The target is a KOW domain-containing protein from Streptomyces.

Target sequence: MRFRKGDRVTVTNPSRENRTAKGKTGVVVDDGSKSGGLMTVKGIDGRVAEAVRGHRGFYAEELSPAR

Starting nanobody, numbered sequentially along the chain: EVQLVESGGGVVQPGGSLRLSCAASGFFSSIDRLYWYRQAAGIERELIASISDDGRTHYVDSVKGRFTISRDNSENTMYLQMNSLRAEDTGLYYCAASRAVTEGGDDINKRYWGQGTLVTVSS

Structure prediction before any mutation:
Amino acid sequence: MRFRKGDRVTVTNPSRENRTAKGKTGVVVDDGSKSGGLMTVKGIDGRVAEAVRGHRGFYAEELSPAR
Amino acid sequence: EVQLVESGGGVVQPGGSLRLSCAASGFFSSIDRLYWYRQAAGIERELIASISDDGRTHYVDSVKGRFTISRDNSENTMYLQMNSLRAEDTGLYYCAASRAVTEGGDDINKRYWGQGTLVTVSS
Repeated sequence: MRFRKGDRVTVTNPSRENRTAKGKTGVVVDDGSKSGGLMTVKGIDGRVAEAVRGHRGFYAEELSPAR
Repeated sequence: EVQLVESGGGVVQPGGSLRLSCAASGFFSSIDRLYWYRQAAGIERELIASISDDGRTHYVDSVKGRFTISRDNSENTMYLQMNSLRAEDTGLYYCAASRAVTEGGDDINKRYWGQGTLVTVSS
């Protein structure tokens, strides 16, 4: 499944590095088209952490469409 | 602390092959995903391949079918086998690592970087 910038997604099948994000919902801000599918998703880690460290990266198999 | 050291860079003719290595020290078992990036002159550093601790791999289109990322957890080492090299593959190649994010969140998006190894593809 491929996601686009602006899509709302839920982390349903995280890799081990992303296990703390399971069940969280965010918005795709980079679709990973220039990075082999490594997407960035905002709203996962909170505003302060994201301002300091950026948006967490996910591959498509970790995500599902959100409602 | 994780430290990464790349090796295997050099000069090679178009169509040739190189094998890059990335040796990790420190807490290798806590490393979840390893990456290869490259940087050509005048271009931002680009992600080209990744491999997770469960063996899942991803590649950018420009290297797919030519480069193979692998890891050997018993040797704490990641590799990049580069075949069918082209002049546009010339650049500084970096390995990078991410660790599993803990509940404290202090390792969110934290990447550990090597110093780079130079690959030059020229006739």

Every structure and effect described here comes from computer modelling of the interface, and none has been confirmed by experiment.

What happens when I108F and N109P are made together in the binder's CDR3?

Prediction: The pair is predicted to strengthen binding, and this mutant becomes the parent, the design on which further substitutions are made. Ile108 lies against target Asp45 and Arg53, whereas Phe108 keeps only Arg53. Asn109 hydrogen-bonds to the backbone of target Arg53 and His55, while Pro109 instead rests on target Glu17 and Arg56. An aromatic face beside arginine and a stiffer loop may both help, but their effects cannot be separated here.

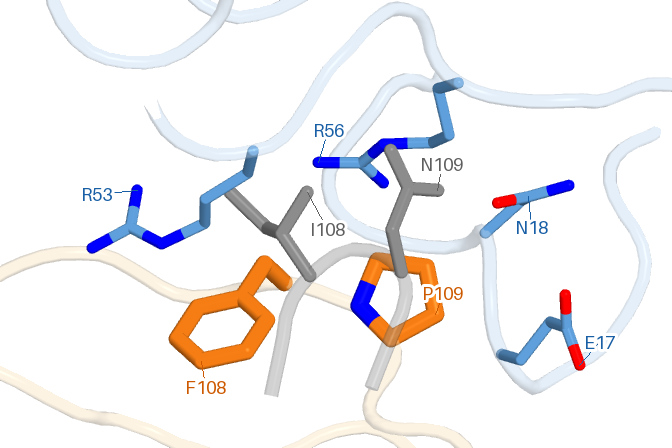
I108F and N109P near target Glu17, Asn18, Arg53 and Arg56, with the old binder laid onto the new pose; old side chains are gray, new ones orange and target residues blue. In every panel, a dashed line is a polar contact in that particular model; the text follows the consensus of the predictions, so the two can differ.

How does the binder respond to D53K and H58L in CDR2?

Prediction: This mutant underperforms badly in silico. In the parent, Asp53 forms a salt bridge with target Arg16, and His58 sits against target Tyr59 while hydrogen-bonding to target Glu61. The mutant cannot be placed reliably, so charge repulsion from lysine and a lost hydrogen bond at leucine are only possible explanations.

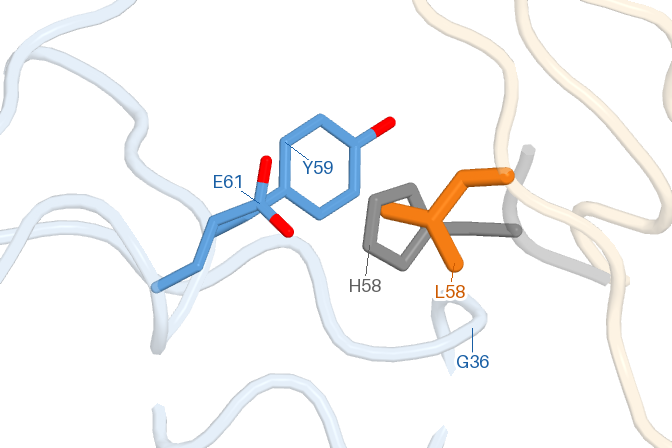
H58L beside target Gly36, Tyr59 and Glu61.

What does H58R do on its own?

Prediction: Binding is predicted to weaken sharply. Arginine might seem a natural partner for target Glu61, yet no dependable binding arrangement emerges. The compact histidine ring may be better shaped to reach both that glutamate and target Tyr59.

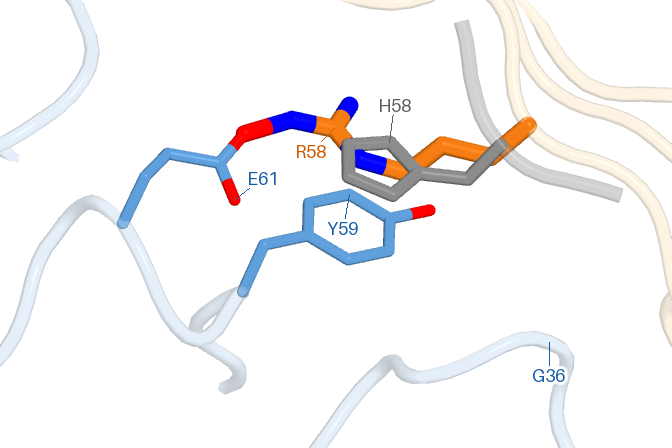
H58R with target Gly36, Tyr59 and Glu61.

What follows from R33Y in CDR1?

Prediction: The mutant falls far below the parent in silico. Binder Arg33 hydrogen-bonds to target Ser15, leans on target Tyr59 and forms a salt bridge with target Glu62. The mutant's position on the target is uncertain, but a rigid, neutral ring probably cannot reproduce the contacts of a long, positive side chain.

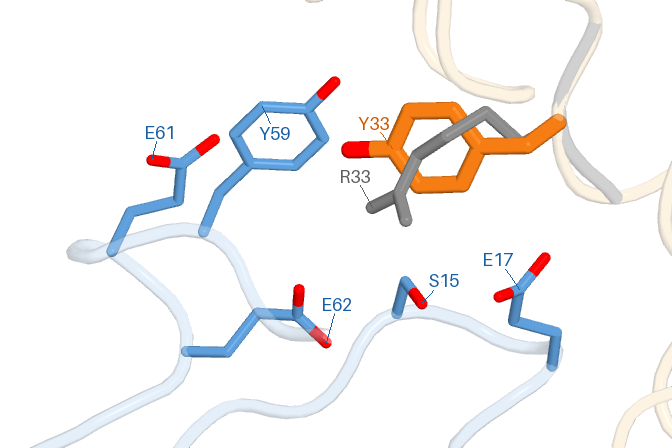
R33Y laid onto the parent's pose, with target Ser15, Glu17, Tyr59, Glu61 and Glu62.

How do Y35E in CDR1 and S50V in CDR2 fare together?

Prediction: They are predicted to weaken binding. Binder Tyr35 grazes target Glu17, Leu38 and Tyr59, whereas Glu35 holds no lasting contact. Val50 still touches target Tyr59 but cannot make serine's hydrogen bond to it. Binder Arg33 also trades target Tyr59 and Glu62 for Glu17, and binder Ser98 loses its hydrogen bond to Glu17. Either substitution could be responsible.

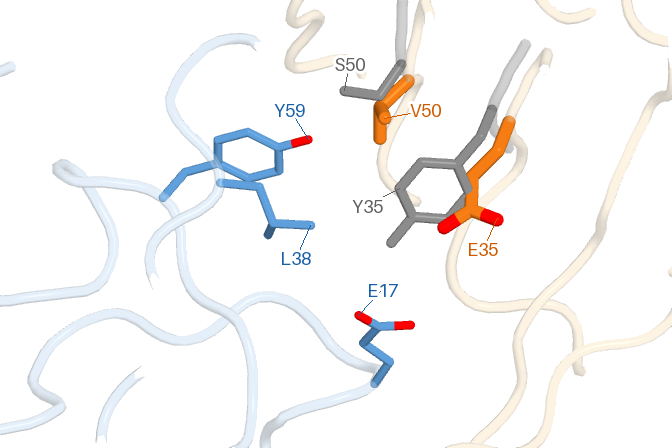
Y35E and S50V near target Glu17, Leu38 and Tyr59.

What is the effect of S50Y with Y59N, both in the binder's CDR2?

Prediction: A large loss of binding is predicted, and the model finds no convincing complex. In the parent, Ser50 hydrogen-bonds to target Tyr59, while the binder's own Tyr59 only brushes target Gly36. A bulky ring at position 50 may crowd the interface, though Y59N could also contribute.

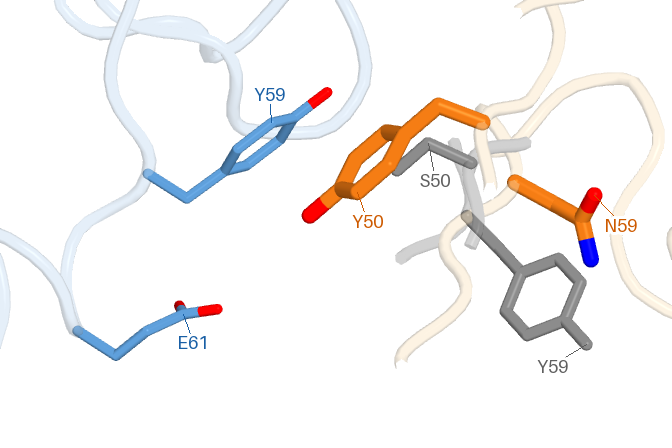
S50Y and Y59N with target Tyr59 and Glu61.

What does P109S do to binding?

Prediction: It underperforms in silico. Pro109 in CDR3 rests on target Glu17 and Arg56, but serine finds no stable partner. The binder shifts: its Phe108 gains target Arg56, while its Leu47, Val60 and Asp107 lose their packing against target Leu38, Ser35 and Thr20, respectively. Proline may therefore hold the loop in a shape that supports the wider interface.

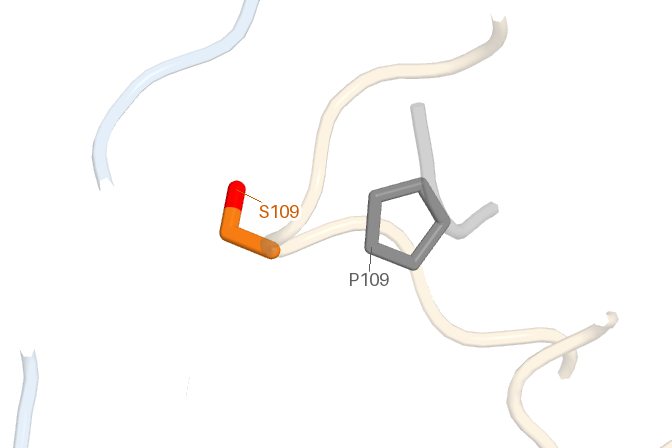
P109S, with the old binder laid onto the new pose and no target residue close enough to draw.

How does Y35H compare with the parent?

Prediction: Weaker binding is expected. Histidine is aromatic but smaller, and it gives up tyrosine's light contacts with target Glu17, Leu38 and Tyr59. Binder Arg33 gains packing on target Glu17, but binder Pro109 loses it, and binder Arg56 no longer lies against target Glu61. A ring alone seems insufficient at position 35.

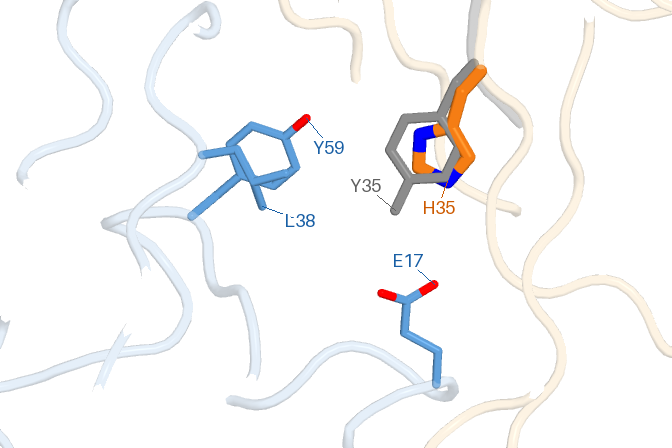
Y35H beside target Glu17, Leu38 and Tyr59.

What about an aliphatic side chain there, with Y35I?

Prediction: This mutant also underperforms in silico. Ile35 makes no persistent contact with the target, and framework Leu47 loses target Leu38, although binder Asp107 gains a backbone hydrogen bond to target Thr20. Hydrophobicity apparently does not replace the reach of tyrosine.

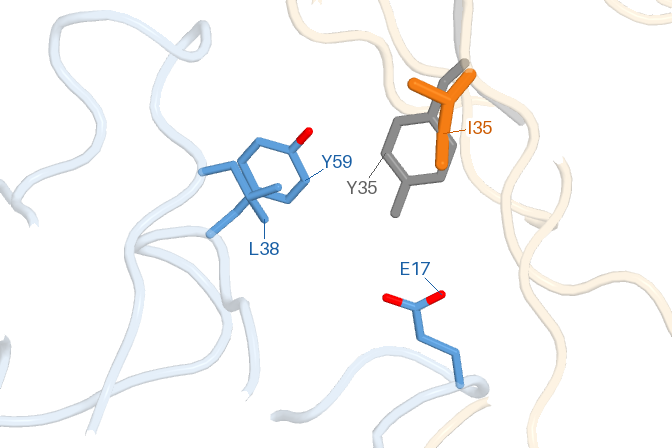
Y35I near target Glu17, Leu38 and Tyr59.

What happens when S50A removes a hydroxyl group from CDR2?

Prediction: The substitution is predicted to weaken binding. Alanine stays against target Tyr59 but cannot hydrogen-bond to it. With no other contact changing, this is the clearest sign that the serine hydrogen bond matters.

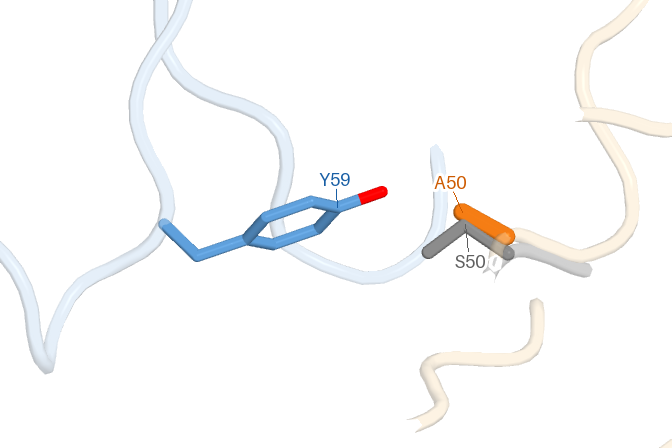
S50A next to target Tyr59.

How does R33V fare?

Prediction: It underperforms the parent in silico. Val33 touches target Glu17 but lacks arginine's contacts with target Ser15, Tyr59 and Glu62. New packing between framework Val60 and target Gly36 does not make up the difference. As with R33Y, the result suggests that this acidic patch favors a long, positive side chain.

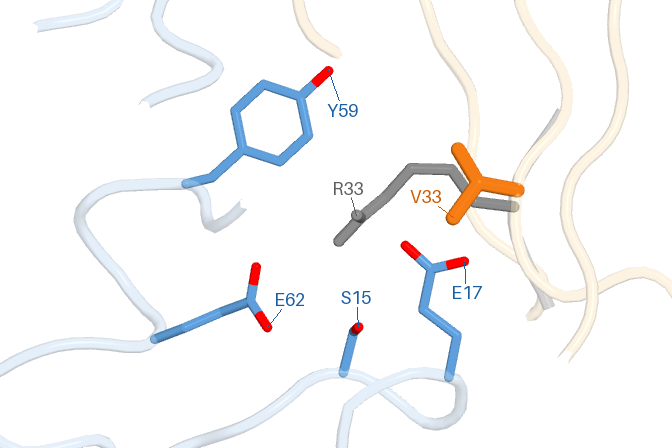
R33V with target Ser15, Glu17, Tyr59 and Glu62.

What comes of combining D53M in CDR2 with F108E in CDR3?

Prediction: Modelled binding weakens greatly, and the mutant has no trustworthy placement. Methionine cannot keep the salt bridge from binder Asp53 to target Arg16. Glutamate removes the ring that lies on target Arg53, and its opposite charge does not rescue the pair. Neither substitution is tested alone, so the loss cannot be assigned to one.

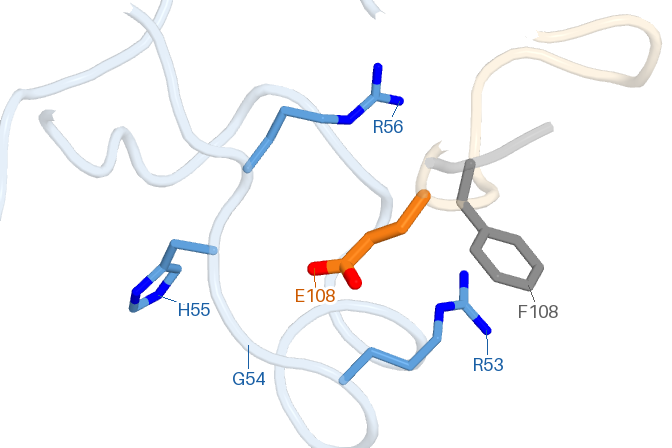
F108E near target Arg53, Gly54, His55 and Arg56.

What is the effect of Y35V?

Prediction: Binding is predicted to weaken. Valine loses tyrosine's glancing contacts, and binder Leu47 parts from target Leu38. Binder Arg33 settles against target Glu17 and loses its salt bridge to Glu62. Every replacement tried at position 35 is smaller than tyrosine, which may support its neighbours by filling space.

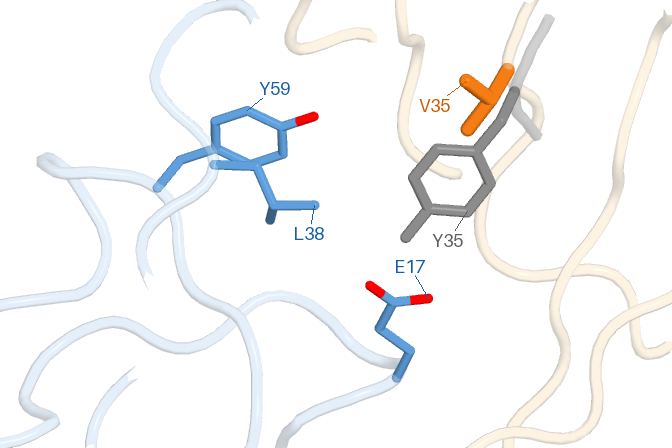
Y35V beside target Glu17, Leu38 and Tyr59.

How does the binder respond to A100N in CDR3?

Prediction: The mutant outperforms in silico and becomes the parent. Ala100 only skims target Glu17, whereas Asn100 hydrogen-bonds to that residue's backbone and lies against target Arg19. Binder Tyr35 gains a hydrogen bond to Glu17 too, and binder Arg33 packs there while losing its salt bridge to target Glu62. The longer, polar side chain probably helps by reaching groups that alanine cannot.

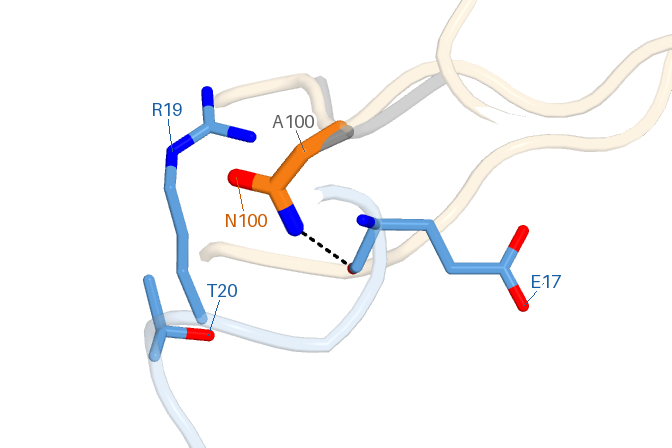
A100N with target Glu17, Arg19 and Thr20.

What does H58V do in this parent?

Prediction: It is predicted to weaken binding severely, with no reliable complex to inspect. Valine has neither the ring that meets target Tyr59 nor a polar group for target Glu61. The arginine and leucine mutants at this position also fit a preference for histidine's combination of shape and hydrogen bonding.

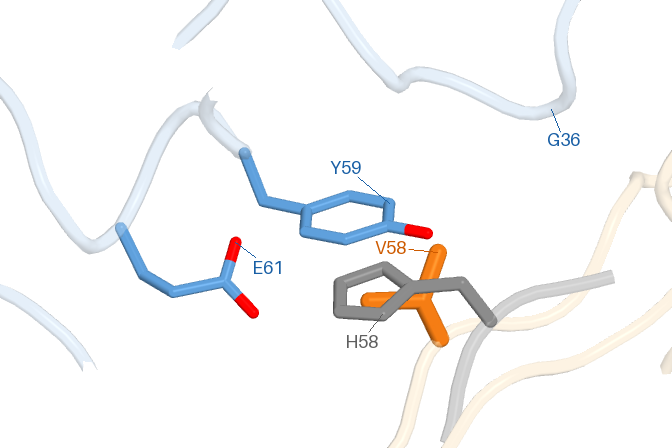
H58V near target Gly36, Tyr59 and Glu61.

What follows from L34V in CDR1?

Prediction: Binding is predicted to strengthen, and the substitution is carried forward. Neither side chain holds a contact with the target. Binder Tyr35 and Ser98 lose hydrogen bonds to target Glu17, and binder Arg71 comes near the similarly charged target Arg16. These contacts do not explain the gain, which might arise within the nanobody itself.

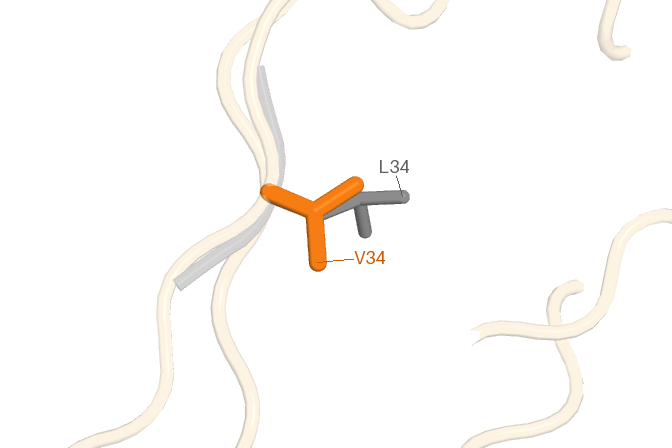
L34V, with no target residue close enough to draw.

How does F28I, also in CDR1, compare?

Prediction: Computed binding is essentially unchanged, so the parent stays. Neither residue engages the target consistently, which may explain the tolerance. Binder Arg71 is no longer close to target Arg16, without evident benefit.

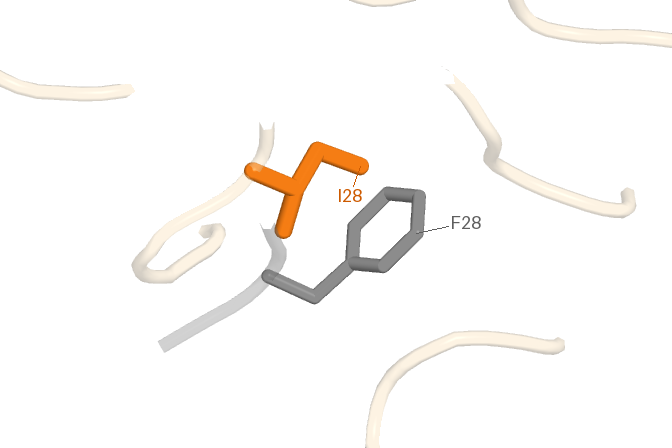
F28I, with no target residue near enough to show.

What happens with S50R?

Prediction: The mutant underperforms by a wide margin in silico, and its placement is unresolved. Arginine can donate hydrogen bonds, but it is probably too long for the space where serine meets target Tyr59. Mutants with large residues here fare much worse than their parents, while those with alanine or valine lose less.

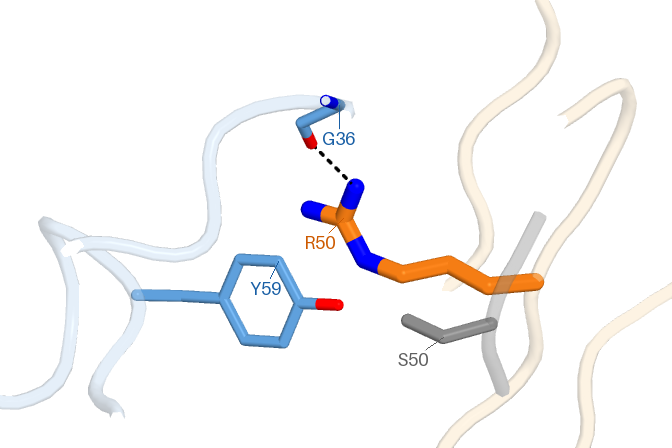
S50R beside target Gly36 and Tyr59.

What do D53Y in CDR2 and D107Y in CDR3 do together?

Prediction: They outperform the parent in silico, and both are kept. Tyr53 gives up aspartate's salt bridge to target Arg16 but still lies against it, and no longer puts a negative charge near target Glu17. Tyr107 keeps the packing on target Thr20 and exchanges backbone hydrogen bonds to target Thr20 and Arg56 for a hydrogen bond to target Arg19.

Elsewhere, binder Arg33 gains a hydrogen bond to target Ser15, and binder Arg71 is no longer near target Arg16. Binder Ile31 and Asn100 lose hydrogen bonds to target Arg16 and Glu17, respectively. Reduced charge repulsion and the Arg19 contact may outweigh these losses, but neither substitution can be credited alone.

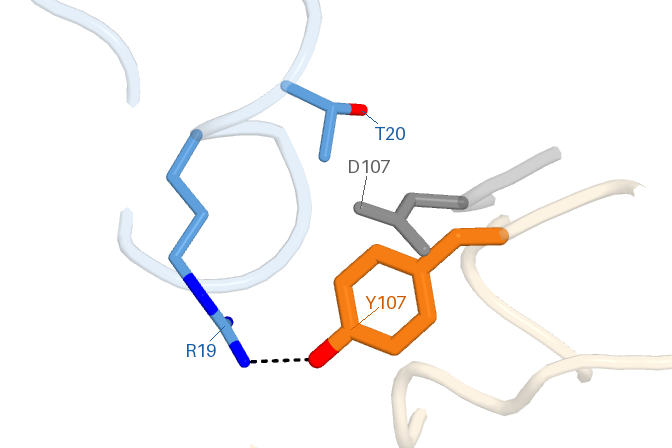
D107Y with target Arg19 and Thr20.

The best design overall carries L34V, D53Y, A100N, D107Y, I108F and N109P. It far outperforms the starting nanobody in silico, and its interface is modelled with confidence.

Final sequence: EVQLVESGGGVVQPGGSLRLSCAASGFFSSIDRVYWYRQAAGIERELIASISYDGRTHYVDSVKGRFTISRDNSENTMYLQMNSLRAEDTGLYYCAASRNVTEGGDYFPKRYWGQGTLVTVSS

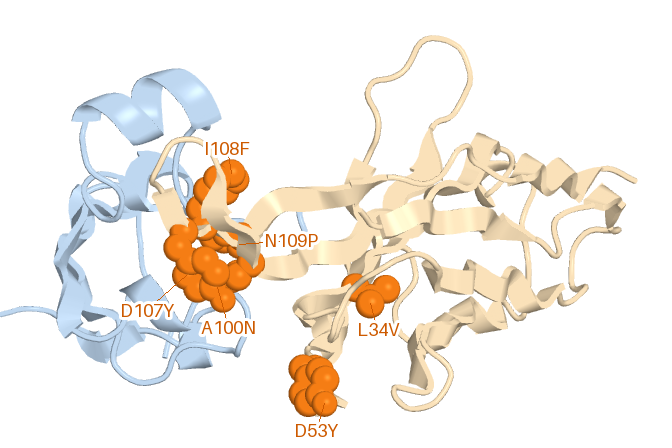
The whole final complex, with the target pale blue, the binder pale orange and side chains that differ from the start as orange spheres.

Against this target, the predictions favor a polar core of binder residues around target Tyr59. Position 33 suits a long, positive arginine, which in the final design also reaches target Ser15 and Glu17. Position 50 suits a small hydrogen-bonding serine, and position 58 a histidine that also bonds to target Glu61. Tyrosine is preferred at position 35 despite its light contacts. Nearby, binder Asp32 pairs with target Arg16 and Arg19, and framework Leu47 and Val60 cover the target loop bearing Ser35 and Leu38, though these binder positions are not varied.

Around that core, the predictions favor side chains that lie against the target's arginines: Asn100 on Arg19, Pro109 on Arg56 and, as parts of paired substitutions, Tyr53 on Arg16 and Phe108 on Arg53, with Tyr107 hydrogen-bonding to Arg19. Valine is favored at binder position 34 without touching the target. The predictions disfavor replacing binder Arg33 or His58, shrinking Tyr35, adding bulk or removing the hydroxyl at position 50, exchanging Pro109 for serine, and combining Met53 with Glu108.